The target is mitochondrial glutaredoxin-2.

Target sequence: MGSQESLKKARTLIESEISKNKVQVFSKTYCPYCKMAKDALKAAGIDYNVMELDNRSDGSAIQDVLKEMTGARSVPRVFINGKCIGGGSETKALQVQGKLVQMVNAS

Starting binder: SKSLFEQFDEDDQENIKAMYDLFVNDPKLFADLVADVKNKKFLEALAEYIKENPTEDMKENYKKVIEILKEKHPEKVDEIKEIFGFLGQ

Folding the sequences together gives this model.
Amino acid sequence: MGSQESLKKARTLIESEISKNKVQVFSKTYCPYCKMAKDALKAAGIDYNVMELDNRSDGSAIQDVLKEMTGARSVPRVFINGKCIGGGSETKALQVQGKLVQMVNAS
Amino acid sequence: SKSLFEQFDEDDQENIKAMYDLFVNDPKLFADLVADVKNKKFLEALAEYIKENPTEDMKENYKKVIEILKEKHPEKVDEIKEIFGFLGQ
């Protein structure tokens, strides 16, 4: 049951979530940038799934795998159609540019 | 590690600082976010950070936070008063 098994489980979980949800946000409840990302998605009228990593015992392992997958450990990590679009600042910028809806629909 | 702040990783230390900035500059948003936090250790570290970095408006901001919590999240009021109540002194 080493850290490699925990990372393997976290990767499976992340891949499942980003596969089954058009928009997936990995978040922490106390993170202001996470609120920025959520507010940007809401302002664009986009439904999203959220996983609050601070409410999970495997939250740190999930962040470690997110770093390996995306280059960044920090939350928020936002995925649209399985592709990481970045964090809160990137999501807000795309919302301001009016690009979020077309990204969601571009499957 | 001695302080509660130092017990958190760098990502969560940045979140504590970001929440501190909200306490100072946007107590309405602070109240909304703090109401969702389940991690008591995080709240305690944040309260310690505010205590160690006082501002002239912190008593007034605490009162605003409590007023918002009483209206929107009454179930959280007792916990937040327990942890942050020294700010109202």
């Amino acid at each position: 049951m080493g850290s490699q098994e925990s990372l393997k489980k976290a990767r499976t979980l992340i891949e499942s979530e980003i596969s089954k949800n058009k928009v997936q946000v990995f978040s922490k409840t106390y993170c202001p940038y996470c609120k920025m990302a959520k507010d940007a998605l809401k302002a664009a009228g986009i439904d999203y799934n959220v996983m609050e990593l601070d409410n999970r015992s495997d939250g740190s392992a999930i962040q470690d795998v997110l770093k390996e997958m995306t280059g960044a450990r920090s939350v928020p990590r936002v995925f649209i159609n399985g592709k990481c679009i970045g964090g809160g600042s990137e999501t807000k910028a795309l919302q301001v540019q009016g690009k979020l809806v077309q990204m969601v629909n571009a499957s | 590690s001695k302080s509660l702040f130092e017990q958190f990783d760098e990502d969560d230390q940045e979140n504590i600082k970001a929440m501190y900035d909200l306490f100072v500059n946007d107590p309405k948003l602070f109240a909304d976010l703090v109401a969702d936090v389940k991690n008591k250790k995080f709240l305690e570290a944040l309260a310690e950070y505010i205590k160690e970095n006082p501002t002239e408006d912190m008593k007034e901001n605490y009162k605003k936070v409590i007023e918002i919590l009483k209206e929107k999240h009454p179930e959280k009021v007792d916990e937040i008063k327990e942890i942050f109540g020294f700010l109202g002194q």

All structures and changes in binding described here were predicted by computer, not measured in the lab.

## Design 1: N15I/L29F

Binder N15 lay against target Y30 and C31, and binder L29 against target K35. There was reason to expect stronger binding from N15I/L29F, which became the reference. Both new side chains kept those partners. Isoleucine may suit the aromatic ring and cysteine better than a polar amide does, although neither mutation was tested alone.

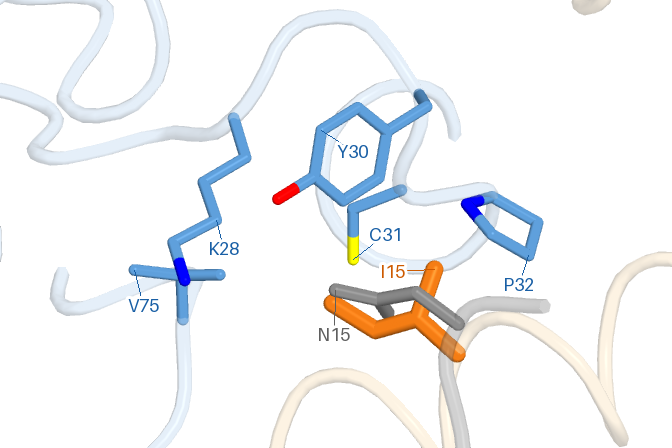
N15I near target Y30 and C31, with the old side chain gray, the new one orange and target residues blue. Only one of the repeated predictions is pictured each time, with dashes for its possible hydrogen bonds; some don't hold up in repeat predictions, and the text doesn't count them.

## Design 2: A18T/D32Y

Binder A18 touched target P32, while binder D32 grazed target K35. With A18T/D32Y, the binder was predicted to bind more tightly, and both mutations were kept. T18 stayed on the proline, and Y32 lay against target K35 and hydrogen-bonded to target D39. Binder D36 also gained a salt bridge to K35, so the benefit may have had several sources.

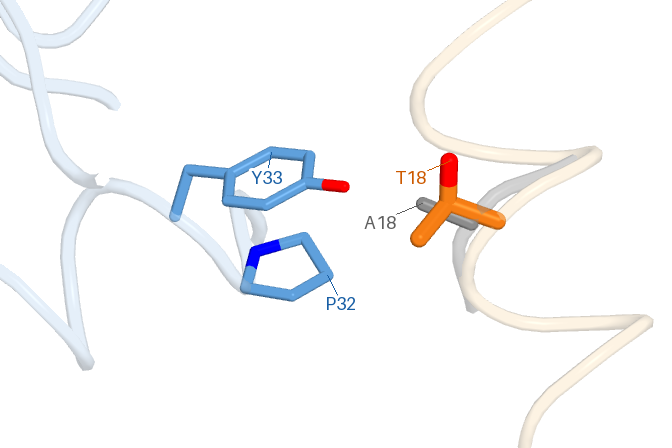
A18T beside target P32 and Y33.

## Design 3: D12L/Y32H

Binder D12 formed a salt bridge with target K28 and a hydrogen bond with target Y30; binder Y32 reached target K35 and D39. Predictions placed D12L/Y32H far below the reference. No reliable bound arrangement emerged, plausibly because leucine cannot make either of the aspartate's polar interactions, though histidine may have contributed.

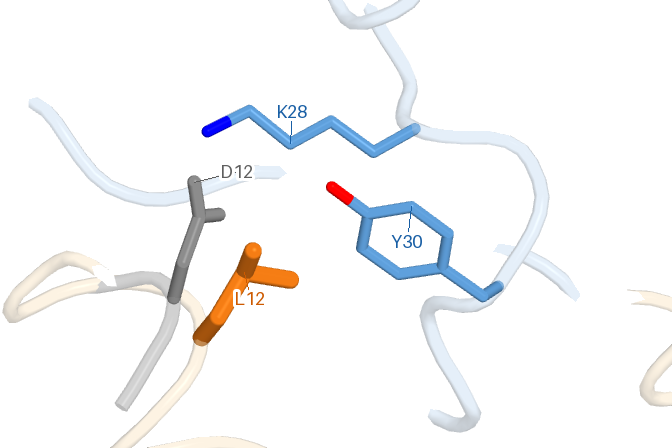
D12L beside target K28 and Y30.

## Design 4: F8Y/D12W

Binder F8 only brushed target Y30, while D12 engaged both that tyrosine and target K28. There was reason to expect much weaker binding from F8Y/D12W. The binder could not be placed with confidence. Losing the aspartate was again a likely cause, perhaps compounded by tryptophan's bulk.

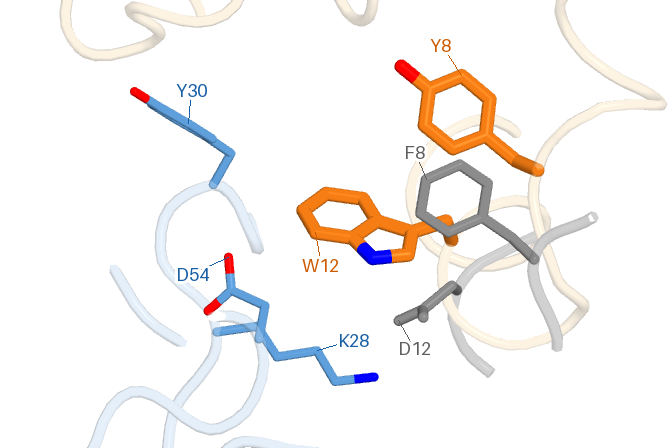
F8Y/D12W with target K28, Y30 and D54.

## Design 5: L33V

Binder L33, in the second helix, rested against target P32 and K35. With L33V, the modelled binder appeared to bind far more tightly, and it became the reference. Valine kept both contacts, and neighbouring Y32 added packing against target D39. The shorter side chain may have let the helix settle closer.

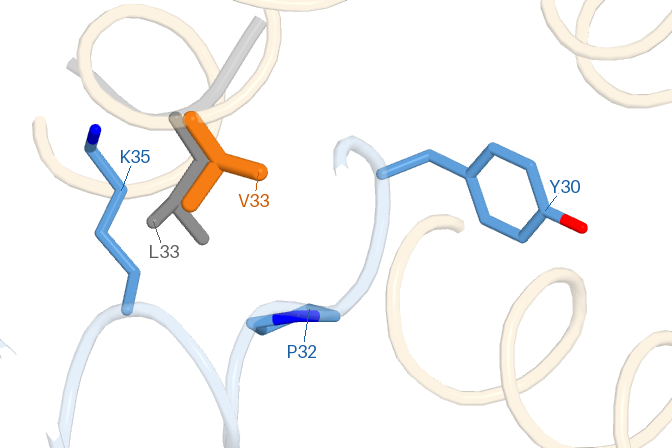
L33V among target Y30, P32 and K35.

## Design 6: F8S/D11E/N39R

Binder F8 grazed target Y30, binder N39 lay against that ring, and binder D11 paired with target R73. F8S/D11E/N39R fell far below the reference in predicted binding. S8 had no stable partner, E11 added target K28 and Q63, and R39 hydrogen-bonded to Y30. However, binder D9 and D12 lost their salt bridges, suggesting that the longer glutamate competed with its neighbours.

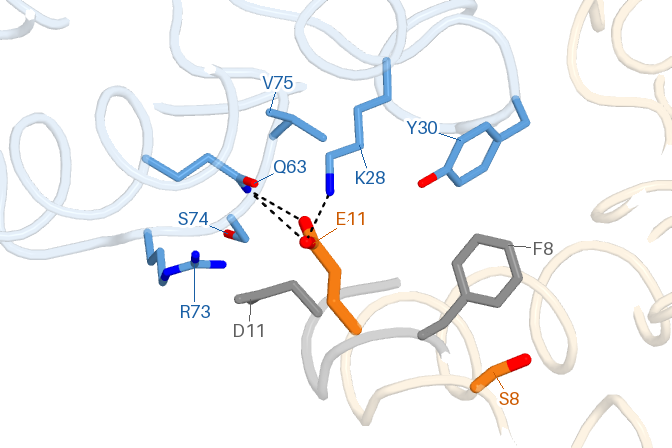
D11E and F8S with target K28, Y30, Q63 and R73.

## Design 7: Y32E/V37T

Binder Y32 contacted target K35 and D39, and binder V37 touched target Y30 from a loop. Y32E/V37T was expected to leave binding about the same, and was not kept. T37 held its contact, while E32 only skimmed K35. Binder F29 regained contact with that lysine, possibly offsetting the missing tyrosine.

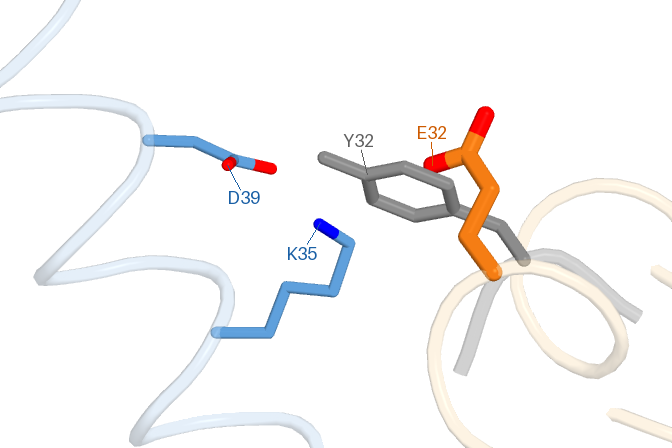
Y32E beside target K35 and D39.

## Design 8: I15T/F42V

Binder I15 sat against target Y30 and C31, and binder F42 met Y30 from the third helix. With I15T/F42V, the binder was predicted to bind far less tightly, and its position became uncertain. Both mutations removed nonpolar surface around the tyrosine, which probably undermined its packing.

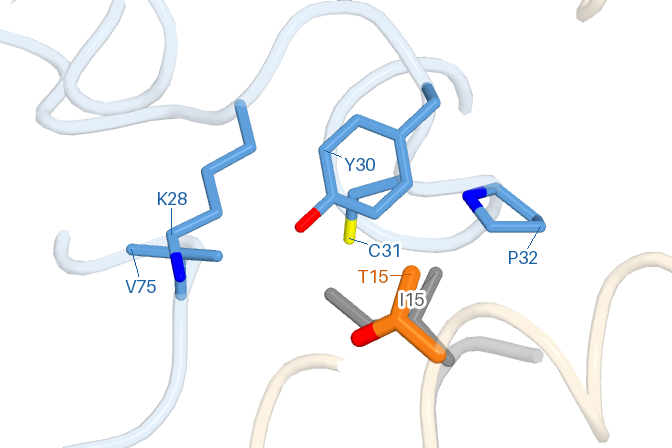
I15T near target Y30 and C31.

## Design 9: I15P

The binder's I15 reached target Y30 and C31 from within the first helix. Modelling placed I15P far below the reference and gave no dependable complex. Proline lacks the backbone amide hydrogen that a helix uses, so it may have distorted this segment as well as removing the isoleucine's packing.

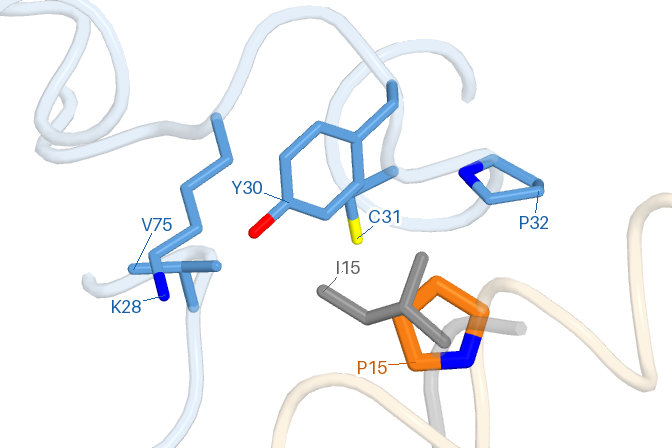
I15P near target Y30 and C31.

## Design 10: D36Y/F42L

Binder D36 formed a salt bridge with target K35, and binder F42 touched target Y30. There was reason to expect that D36Y/F42L would weaken binding greatly. The binding geometry was unresolved. Loss of the charge pair, the phenylalanine ring or both could have been responsible.

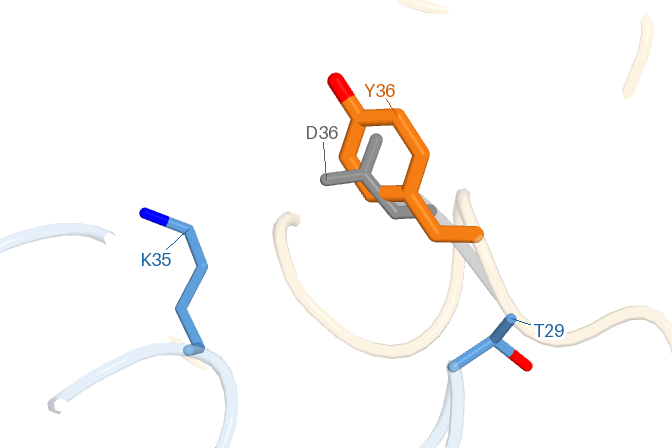
D36Y beside target T29 and K35.

## Design 11: N39D

Binder N39 leaned on target Y30 from a loop. With N39D, the modelled binder appeared to bind about as tightly, and the reference stood. The aspartate left the ring and sat near the like charge of target D54. The contacts did not explain why this cost so little.

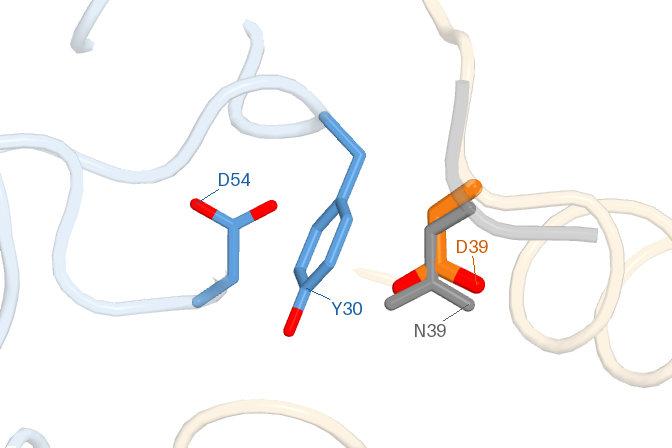
N39D with target Y30 and D54.

## Design 12: T18V/V33L

Binder T18 and V33 both touched target P32, and V33 also met target K35. Predictions put T18V/V33L far below the reference. The new residues kept those partners, but binder L22 lost P32 and binder Y32 lost its packing on target D39. Together with design 5, this suggested that leucine held the surfaces apart, though T18V was not tested separately.

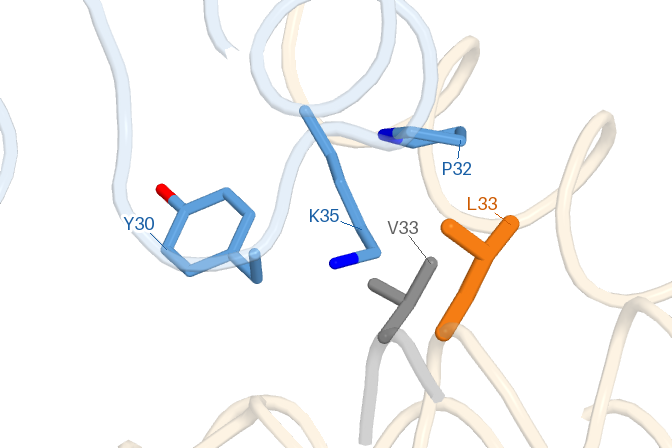
V33L among target Y30, P32 and K35.

## Design 13: V33G/V37Q

Binder V33 lay against target P32 and K35, and binder V37 against target Y30. There was reason to expect weaker binding from V33G/V37Q. Q37 still reached the tyrosine, but G33 hardly met the proline and binder T18 lost it. Glycine was probably too small and flexible here, although glutamine may have shared the cost.

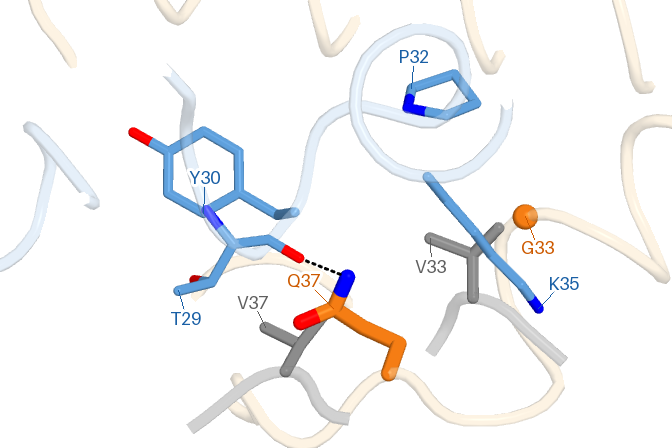
V33G/V37Q with target T29, Y30, P32 and K35.

## Design 14: I15L/Y32V/N39M

Binder I15 touched target Y30 and C31, binder Y32 met target K35 and D39, and binder N39 met Y30. With I15L/Y32V/N39M, predicted binding was much weaker. L15 kept its partners, V32 lost target D39, and M39 added target D54. Since design 7 tolerated losing that D39 contact, leucine's different branching was a plausible but unisolated cause.

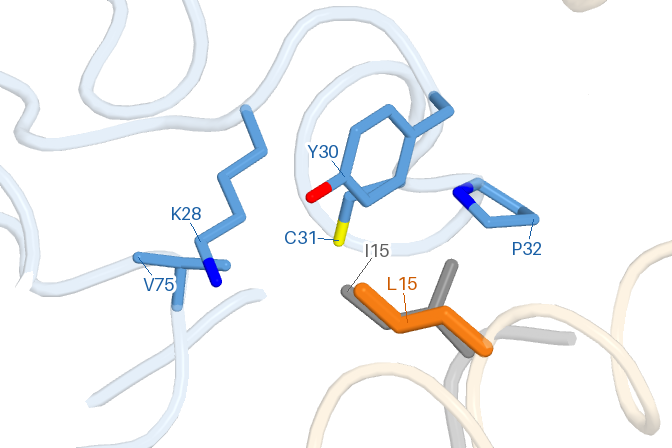
I15L near target Y30 and C31.

## Design 15: I15V

Binder I15, against target Y30 and C31, was shortened by one carbon. Computed binding placed I15V below the reference. Valine retained both partners but presumably filled the space beside them less completely.

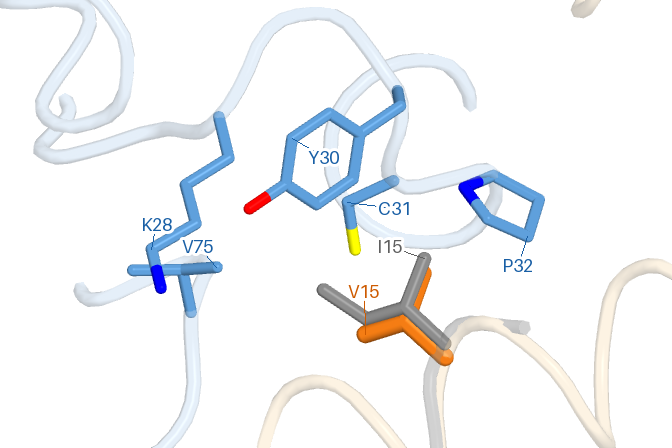
I15V near target Y30 and C31.

## Design 16: I15V/F42M

Binder I15 and F42 shared target Y30, with I15 also on target C31. There was reason to expect far weaker binding from I15V/F42M, and no trustworthy placement was found. Because I15V alone did less harm, the extra loss pointed to F42M. Flexible methionine may be a poor substitute for a flat ring against tyrosine.

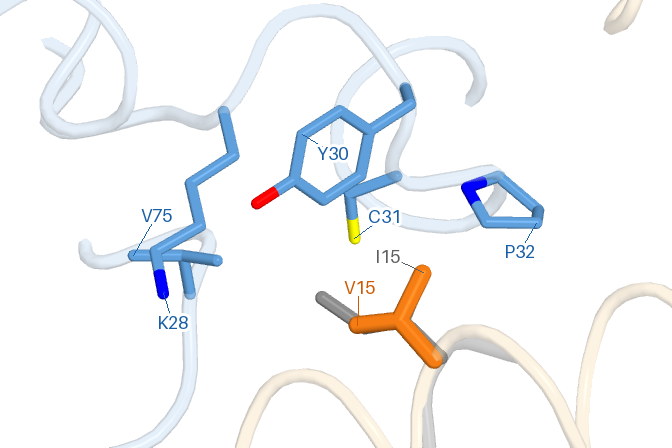
I15V with target K28, Y30, C31, P32 and V75.

## Design 17: D9E/D11A

Binder D9 and D11 both formed salt bridges with target R73. With D9E/D11A, the binder was predicted to hold the target much less tightly. E9 bridged to target K28 as well as R73, while A11 made no lasting contact. One longer acid apparently could not replace two short ones.

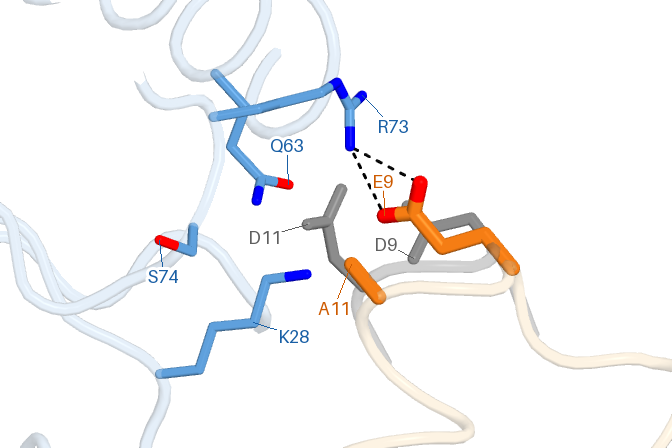
D9E/D11A with target K28, Q63, R73 and S74.

## Design 18: Y32E/V37T/K38Q

Binder Y32 contacted target K35 and D39, binder V37 touched target Y30, and binder K38 had no consistent partner. Predictions placed Y32E/V37T/K38Q above the reference, and all three mutations were kept. E32 lay against K35, and T37 against Y30. Q38 nestled against target T29, with a backbone hydrogen bond to it and another hydrogen bond to target N55. Since Y32E/V37T alone was about neutral, the gain likely came from glutamine engaging these polar loop residues.

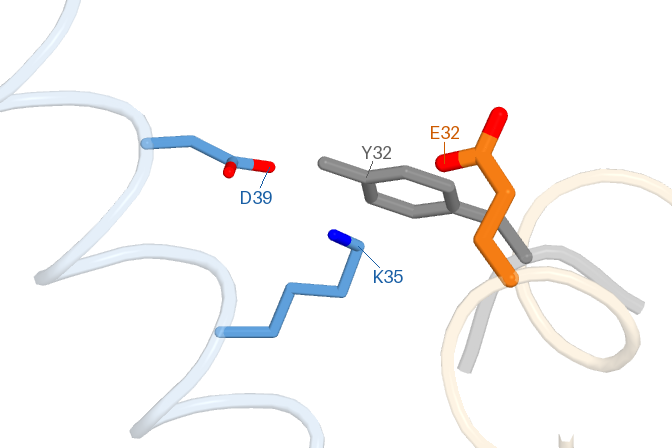
Y32E beside target K35 and D39.

## The final design

Design 18 was the best overall, with predicted binding far stronger than at the start. It carried N15I/A18T/L29F/D32E/L33V/V37T/K38Q.

Final binder: SKSLFEQFDEDDQEIIKTMYDLFVNDPKFFAEVVADTQNKKFLEALAEYIKENPTEDMKENYKKVIEILKEKHPEKVDEIKEIFGFLGQ

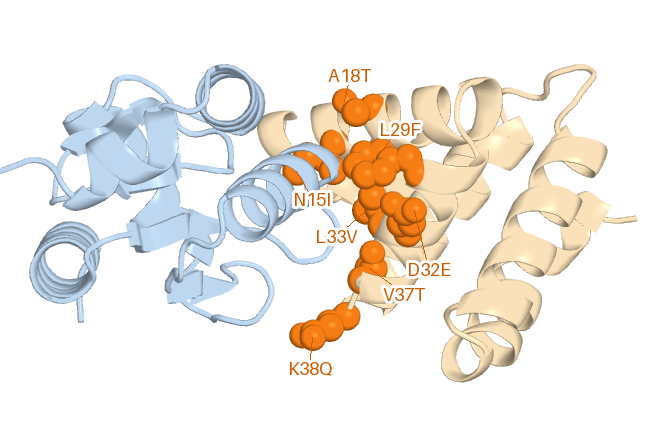
The final complex, with the target pale blue, the binder pale orange and side chains that differ from the start as orange spheres.

## What the target wants

The predictions favored closely fitted, largely nonpolar packing around target Y30, C31 and P32. On the binder, that meant isoleucine at 15, phenylalanine at 42 and valine at 33, with T18, M19, L22 and F29 also surrounding the proline.

Around this core, they favored aspartates facing the target's basic residues: binder D9 and D11 at R73, D12 at K28, and D36 at K35. Glutamine at binder position 38 extended the interface to target T29 and N55. Binder positions 32, 37 and 39 were more forgiving, accepting tyrosine or glutamate, valine or threonine, and asparagine or aspartate, respectively.

The predictions disfavored valine or proline at binder position 15, leucine at 33 and methionine at 42. Designs that put glycine at 33, otherwise replaced I15 or F42, or changed the salt-bridging aspartates also fared worse, though each carried more than one mutation. Side-chain shape appeared to matter even when the contact partners stayed the same.